User: The target is an HNH endonuclease from Enterobacterales: MINQHFLHECFEYSNGALIWKERPAHHFKSKRGFNSFNTQFAGKIAGRCNCRGYWQVGLSGHRLLNHRVIWMMFHGDIPQNYEIDHVNHVKGDNRIENLRLVTHMENGKNQSAGKNNKSGFNGVLKSKEGNRWRAFISVNRKKIHLGSFLTKQAAIQARKSAEIKYGYHANHGGLA
The starting design is a 75-residue minibinder: QSASRRAQRAFQRIQRLVQELYLAEASGDSERAAALREEIREQIREFKELARNADKARFKPQEDFLDGVLEDINQ

Predicted structure:
């Protein structure tokens, strides 16, 4: 089972990188596997960048995203329907301070709100016509439309008010 | 398109070099760290040229990240 404790047995974190530790013998089915893996990988950077710009590492027969592993090492399990996003929009900048927990439904296709959203604010989108701004908030996996506004500031205010009203925890979820 | 792909690959290569630099620094490998700083400076110059020839606005976040790296290694 890949949990926070197991991840700390496998990896050290250093400034956005995962580094293979010498893994304990019980992680392996054989002494040969134990010796082979640790001789080859212990102390070395874990993972490789894929063609989409994300870092991936193989662990226990699974292909894991490095930024998810890093977040889990600091904060524990990622809730279902949540994703880990890069604040500065640089894939592969996996420093913990650049990672945030966000709802999958709120941000769509695992793109940051800033990248698909010219407003730079979560839950605030410019309309297709370009002359209005929409505001949304996700609460308990339900997307709530907060309105359509003539100015960016009005949409932002509506979103911030909704965050207070609904006790929105996506921004605070990362604090735990 | 080809210029954009080259810029993306160049950026990914630099990210790997930066991770290697921080590992070398943490392990006290001063000679490797110095070599990596020089390589990173050169690769950033090449990236900026590639990004300029492709689509400068698309690569703004990457350029901002690399400017931070340069500040760190040029201290």
């Amino acid at each position: 089972m890949i949990n926070q404790h197991f991840l700390h047995e496998c990896f050290e974190y250093s400034n956005g990188a995962l580094i293979w530790k010498e893994r304990p013998a019980h992680h392996f089915k054989s002494k040969r596997g134990f010796n082979s893996f640790n001789t080859q990988f212990a102390g070395k950077i874990a993972g490789r960048c894929n063609c989409r710009g994300y870092w991936q590492v193989g662990l226990s027969g699974h292909r894991l995203l490095n930024h998810r592993v890093i977040w889990m090492m600091f904060h524990g399990d990622i809730p279902q329907n949540y994703e880990i996003d890069h604040v500065n929009h640089v894939k592969g900048d996996n420093r913990i301070e650049n990672l945030r927990l966000v709802t999958h439904m709120e941000n769509g296709k695992n793109q940051s709100a800033g990248k698909n959203n010219k407003s730079g604010f979560n839950g605030v989108l410019k309309s297709k016509e370009g002359n209005r701004w929409r505001a949304f908030i996700s609460v308990n996996r339900k997307k709530i439309h907060l309105g359509s506004f003539l100015t960016k500031q009005a949409a932002i205010q509506a979103r911030k008010s909704a965050e207070i009203k609904y006790g929105y925890h996506a921004n605070h979820g990362g604090l735990a | 398109q080809s210029a954009s792909r080259r810029a993306q690959r160049a950026f990914q290569r630099i990210q790997r070099l930066v991770q290697e630099l921080y590992l070398a620094e943490a392990s006290g490998d001063s000679e490797r760290a110095a070599a990596l700083r020089e390589e990173i400076r050169e690769q950033i110059r090449e990236f900026k040229e590639l990004a300029r020839n492709a689509d400068k606005a698309r690569f703004k976040p990457q350029e901002d990240f690399l400017d931070g790296v340069l500040e760190d290694i040029n201290q």
Where does it sit?

Expert: Binder helix 1 lies across target strands and loops, covering a largely nonpolar patch of Ala17, Ile19, Ile45 and Trp55. Helix 3 meets the target loop carrying Val90 and Asp93. All structures and binding changes here are computed, with no measurement to confirm them. Each mutant is built on the baseline, the best design so far.

User: Binder Pro61 grazes target Asn88, His89 and Val90, while binder Gln8 and Val69 lack steady contacts. Does Q8Y/P61E/V69I bring stronger predicted binding than the baseline's?

Expert: No, predicted binding weakens. Glu61 rests against target His89, and the other two remain unengaged. These contacts don't explain the loss.

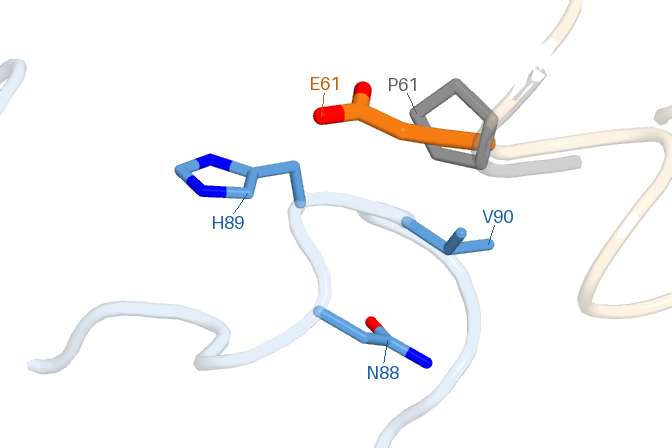
P61E beside target Asn88, His89 and Val90, with the old side chain gray, the new one orange and target residues blue. Here and below, any dashes link polar atoms that lie close in one sampled model; some don't hold up in repeat predictions, and the text doesn't count them.

User: Binder Leu23 touches target Ile19 and Ile45, and binder Asp72 has no regular partner. What would you expect L23I/D72Q to do to binding?

Expert: Probably weaken it, the prediction says. Ile23 keeps both partners and adds target Lys44, while Gln72 brushes target Asn15. Touching more residues need not mean fitting better.

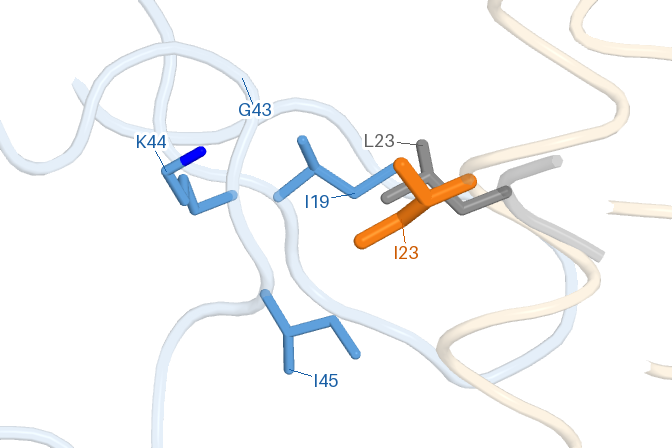
L23I with target Ile19, Gly43, Lys44 and Ile45.

User: Does L23I alone, facing those same target isoleucines, weaken binding?

Expert: Yes, it is predicted to. Ile23 still meets both, but binder Arg16 no longer lies against target Ile45. Isoleucine branches closer to the backbone than leucine, which may suit the helix and this patch less well.

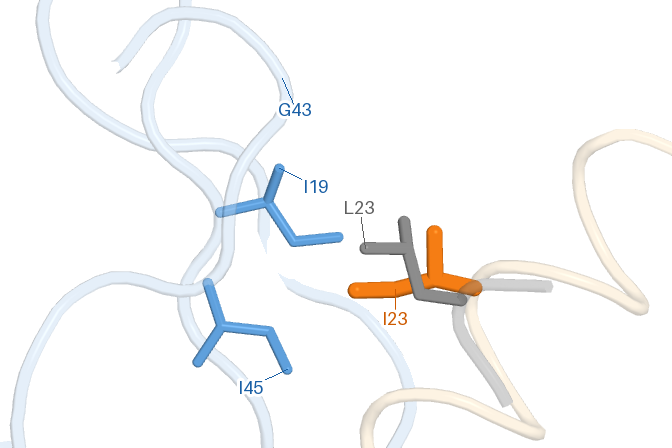
L23I with target Ile19, Gly43 and Ile45.

User: Binder Phe11 leans on target Val90, and binder Leu23 on the isoleucine pair. Is the F11M/L23K mutant predicted to bind more strongly?

Expert: No, it appears to bind far more weakly, and has no reliable placement. Putting a charge on a nonpolar patch could be costly, as could losing the aromatic ring; the two effects can't be separated.

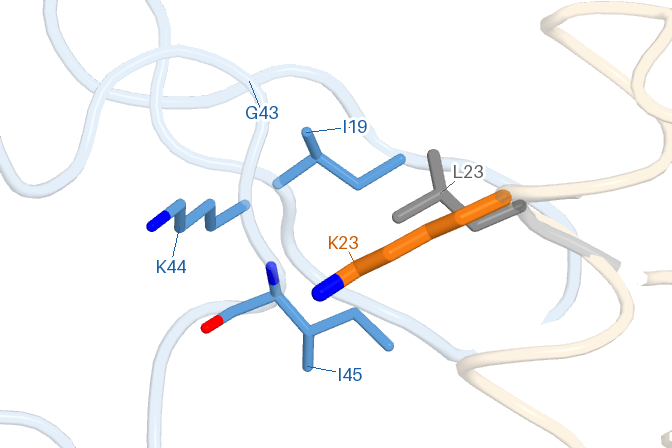
L23K laid onto the baseline pose, with target Ile19, Gly43, Lys44 and Ile45.

User: On binder helix 3, Phe65 sits against target Asp93. Is binding preserved in the F65Q mutant?

Expert: No, predicted binding is greatly reduced, and the binder's position becomes uncertain. In this design, the ring may be needed to seat helix 3 against the target loop.

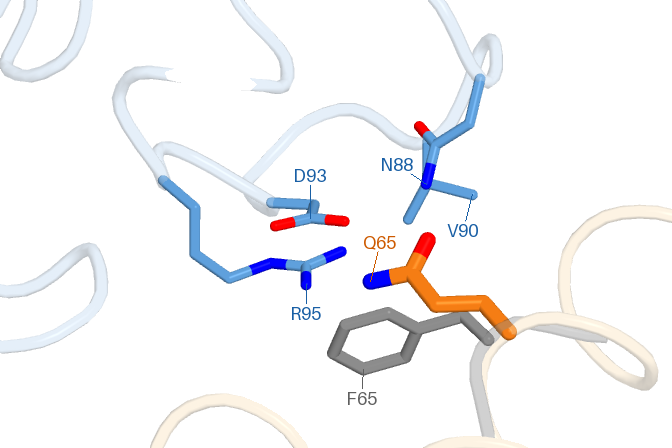
F65Q laid onto the baseline pose, with target Asn88, Val90, Asp93 and Arg95.

User: Binder Gln19 contacts target Ala17 and Trp55, a helical turn from where binder Leu23 meets the isoleucines. Is Q19S/L23N harmful or helpful?

Expert: Very harmful, apparently, as no dependable arrangement is predicted. Two small polar side chains probably cover the nonpolar patch poorly.

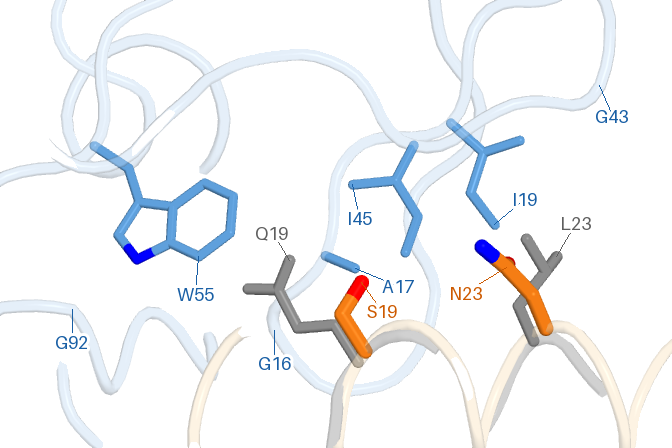
Q19S/L23N laid onto the baseline pose, with target Ala17, Ile19, Ile45 and Trp55.

User: Binder Tyr22 lies against target Asn15, while binder Gly68 and Asp72 make no lasting contact. Does Y22R/G68L/D72Q give stronger binding than the baseline?

Expert: No, computed binding weakens sharply. Without a trustworthy pose, contacts can't show which substitution is responsible.

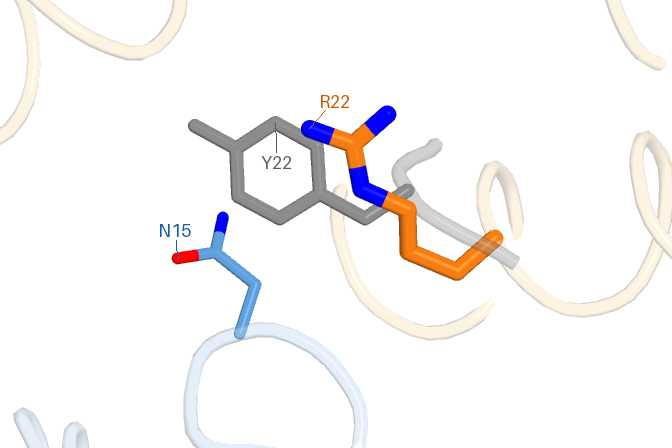
Y22R with target Asn15.

User: What would you expect from D72Q alone, given that binder Asp72 has no steady partner?

Expert: Probably nothing, since predicted binding is about the same. Gln72 finds no partner either, which likely explains it. The starting design remains the baseline.

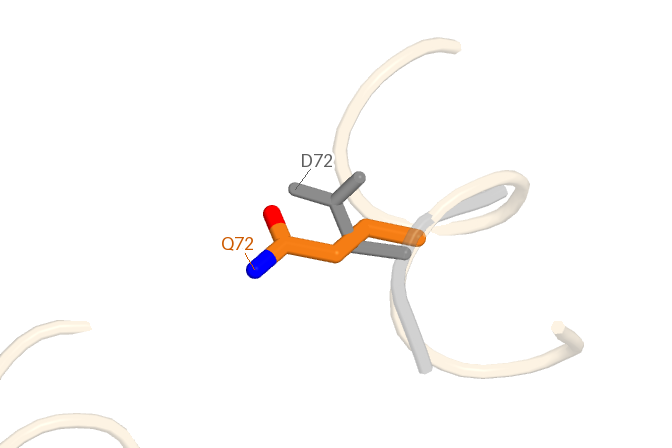
D72Q, with no target residue near enough to draw.

User: Binder Gln19 and Leu23 together cover target Ala17, Trp55, Ile19 and Ile45. Does Q19Y/L23P weaken binding?

Expert: Yes, in the prediction it does. Tyr19 hydrogen-bonds to the backbone of target Gly16 and Gly92 and spreads over much of the patch. Pro23 keeps both isoleucine contacts, and binder Tyr22 gains a hydrogen bond to target Asn15. Proline's tendency to disrupt helices may outweigh these gains, though the bulky tyrosine could also contribute.

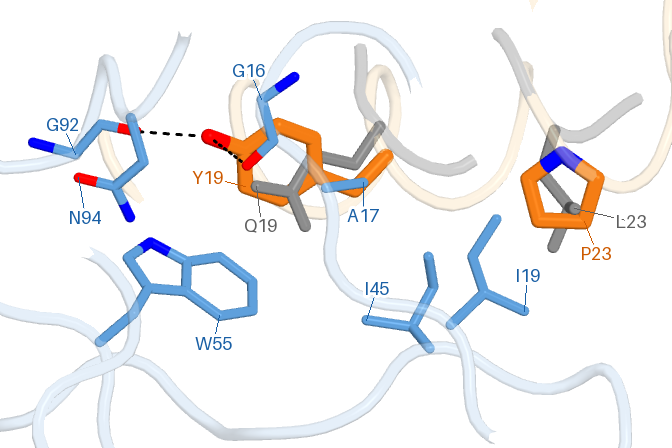
Q19Y/L23P with target Gly16, Ala17, Ile19, Ile45, Trp55 and Gly92.

User: Binder Gln8 and Gly68 lack stable contacts, and binder Tyr22 touches target Asn15. Is the Q8Y/Y22R/G68L mutant predicted to bind more strongly?

Expert: Yes, it appears to, and it becomes the baseline. Tyr8 hydrogen-bonds to the backbone of target Arg52 and Gly53. Arg22 lies along target Ser14, Asn15 and Ala17, with a backbone hydrogen bond to Ser14, and Leu68 skims target Arg95. Binder Leu23 adds target Lys44, while binder Arg16 loses target Ile45 and Gly47.

Y22R/G68L fares badly alongside D72Q, so Tyr8 may supply a useful anchor. Yet it finds no partner in Q8Y/P61E/V69I, suggesting that the combination matters.

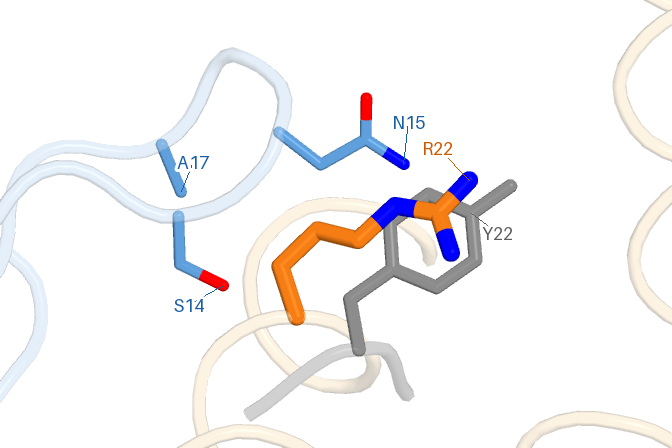
Y22R with target Ser14, Asn15 and Ala17.

User: Binder Leu23 now touches target Ile19, Lys44 and Ile45. Is binding preserved with L23I on this baseline?

Expert: No, predicted binding falls steeply, leaving no convincing placement. Isoleucine loses in both backgrounds, so leucine's shape seems to matter beyond its being nonpolar.

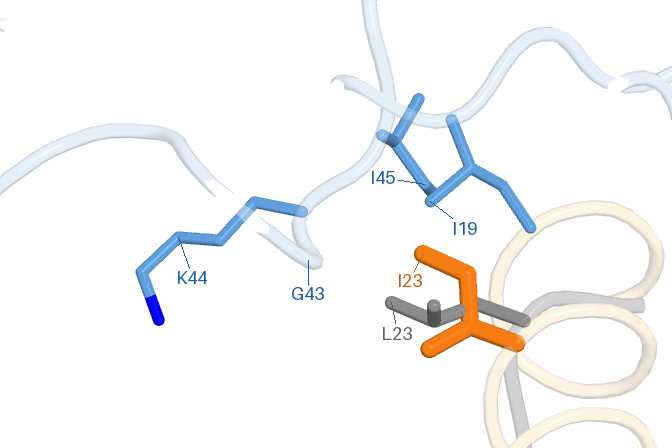
L23I with target Ile19, Gly43, Lys44 and Ile45.

User: Binder Gln19 now meets target Ala17, Ile45 and Trp55, and binder Phe65 meets target Val90 and Asp93. Is Q19L/F65Q harmful or helpful?

Expert: Helpful, by the prediction, and both substitutions carry forward. Leu19 keeps the same partners, plausibly matching them better than a polar amide does. Gln65 rests on target Lys91 and hydrogen-bonds to the target backbone there and at Arg52. The pose shifts: binder Tyr8 and Phe11 reach target Cys51, the former losing its bond to target Gly53 and the latter leaving target Val90.

F65Q alone is very damaging in the starting design, so its effect seems to depend on its surroundings. Neither substitution can take sole credit here.

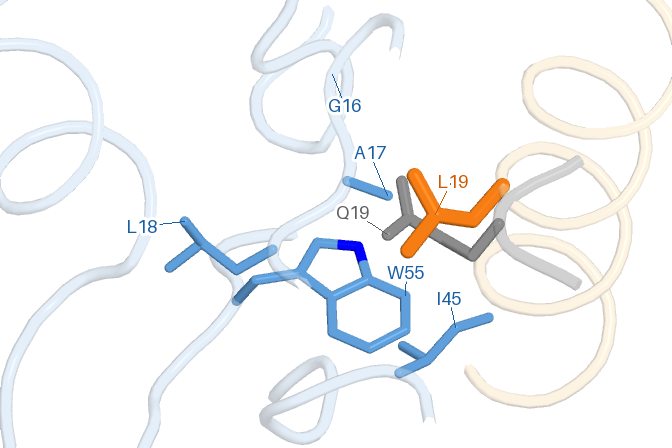
Q19L with target Gly16, Ala17, Leu18, Ile45 and Trp55.

User: Binder Gln12 hydrogen-bonds to the backbone of target Cys49, a residue that binder Gln15 also touches. Binder Arg22 contacts target Asn15 and sits near the like-charged target Arg95. Does Q12S/Q15L/R22T bring stronger binding?

Expert: No, modelled binding is much weaker, and the binder sits differently. Ser12 just reaches target Lys44, Leu15 meets target Trp55, and Thr22 meets target Gly92. The longer polar side chains may help hold helix 1 in register.

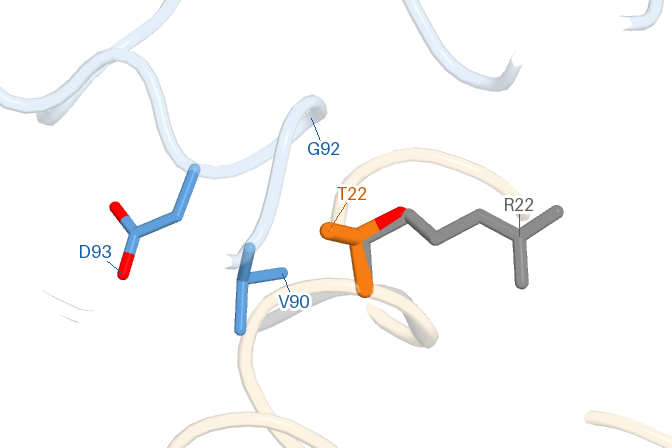
R22T with the baseline laid onto the mutant's pose, beside target Val90, Gly92 and Asp93.

User: Binder Asp72 now lightly touches target Arg95. What would you expect D72Q to do here, if anything?

Expert: Probably strengthen binding, according to the prediction, so it joins the baseline. Gln72 hydrogen-bonds to target Asp93, which also gains a salt bridge with binder Arg22. Binder Gln65 trades its backbone partner at target Arg52 for target His89.

Removing a negative charge near target Asp93 may let that loop settle closer. The same substitution is neutral in the starting design, presumably because it has no partner within reach there.

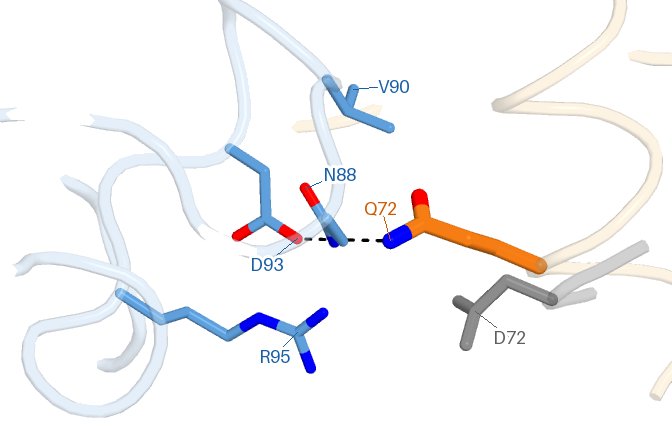
D72Q with target Asn88, Val90, Asp93 and Arg95.

User: Binder Gln12 bonds to the backbone of target Cys49, binder Leu19 covers target Ala17, Ile45 and Trp55, and binder Leu68 rests on target His89 and Val90. Does Q12N/L19Y/L68M weaken binding?

Expert: Yes, the predicted loss is large, and no credible pose emerges. Asparagine may be too short for the hydrogen bond, or tyrosine too bulky for this arrangement, but there are no contacts to settle it.

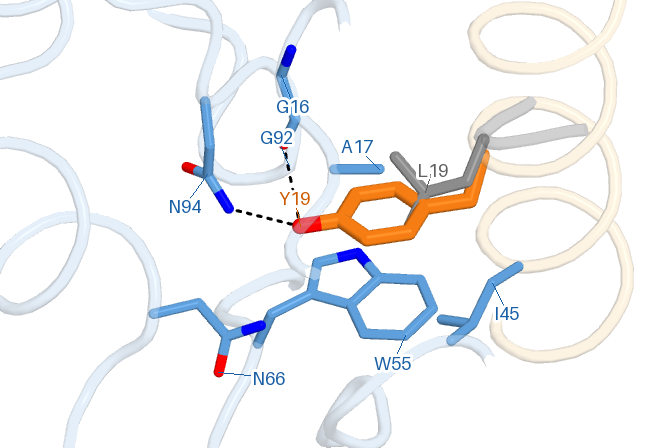
L19Y with target Gly16, Ala17, Ile45, Trp55 and Gly92.

User: Which design is best overall?

Expert: The one carrying Q8Y/Q19L/Y22R/F65Q/G68L/D72Q, which is predicted to bind far better than the start and has a confidently modelled interface.
Its sequence is: QSASRRAYRAFQRIQRLVLELRLAEASGDSERAAALREEIREQIREFKELARNADKARFKPQEDQLDLVLEQINQ

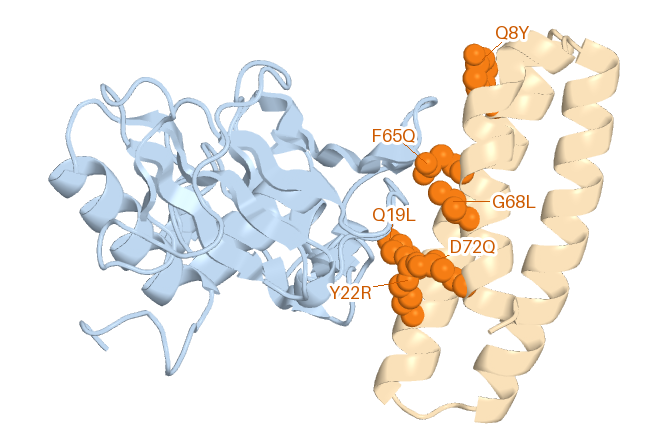
The final complex, with the target pale blue, the binder pale orange and side chains that differ from the start as orange spheres.

User: What does this target want from a binder?

Expert: The predictions favor a nonpolar core on helix 1, with leucines at binder positions 19 and 23 covering target Ala17, Ile19, Ile45 and Trp55. The case for Leu23 is the clearest. Along the same helix, they favor aromatic residues at 8 and 11 near target Cys51 and Gly53, and glutamines at 12 and 15 against target Cys49, though that evidence comes from combined substitutions.

At the target's His89 to Asp93 loop, the favored binder offers Leu68 for packing, Gln65 for hydrogen bonds to the backbone, and Arg22 and a neutral Gln72 as partners for target Asp93.

The predictions argue against isoleucine at binder position 23 and, less directly, against proline or polar residues there, serine or tyrosine at 19, and shorter side chains at 12. They also disfavor aspartate at 72 once it faces the loop. Preferences at 65 and 72 depend on the rest of the binder, so a substitution that fails in one pose can be worth revisiting in another.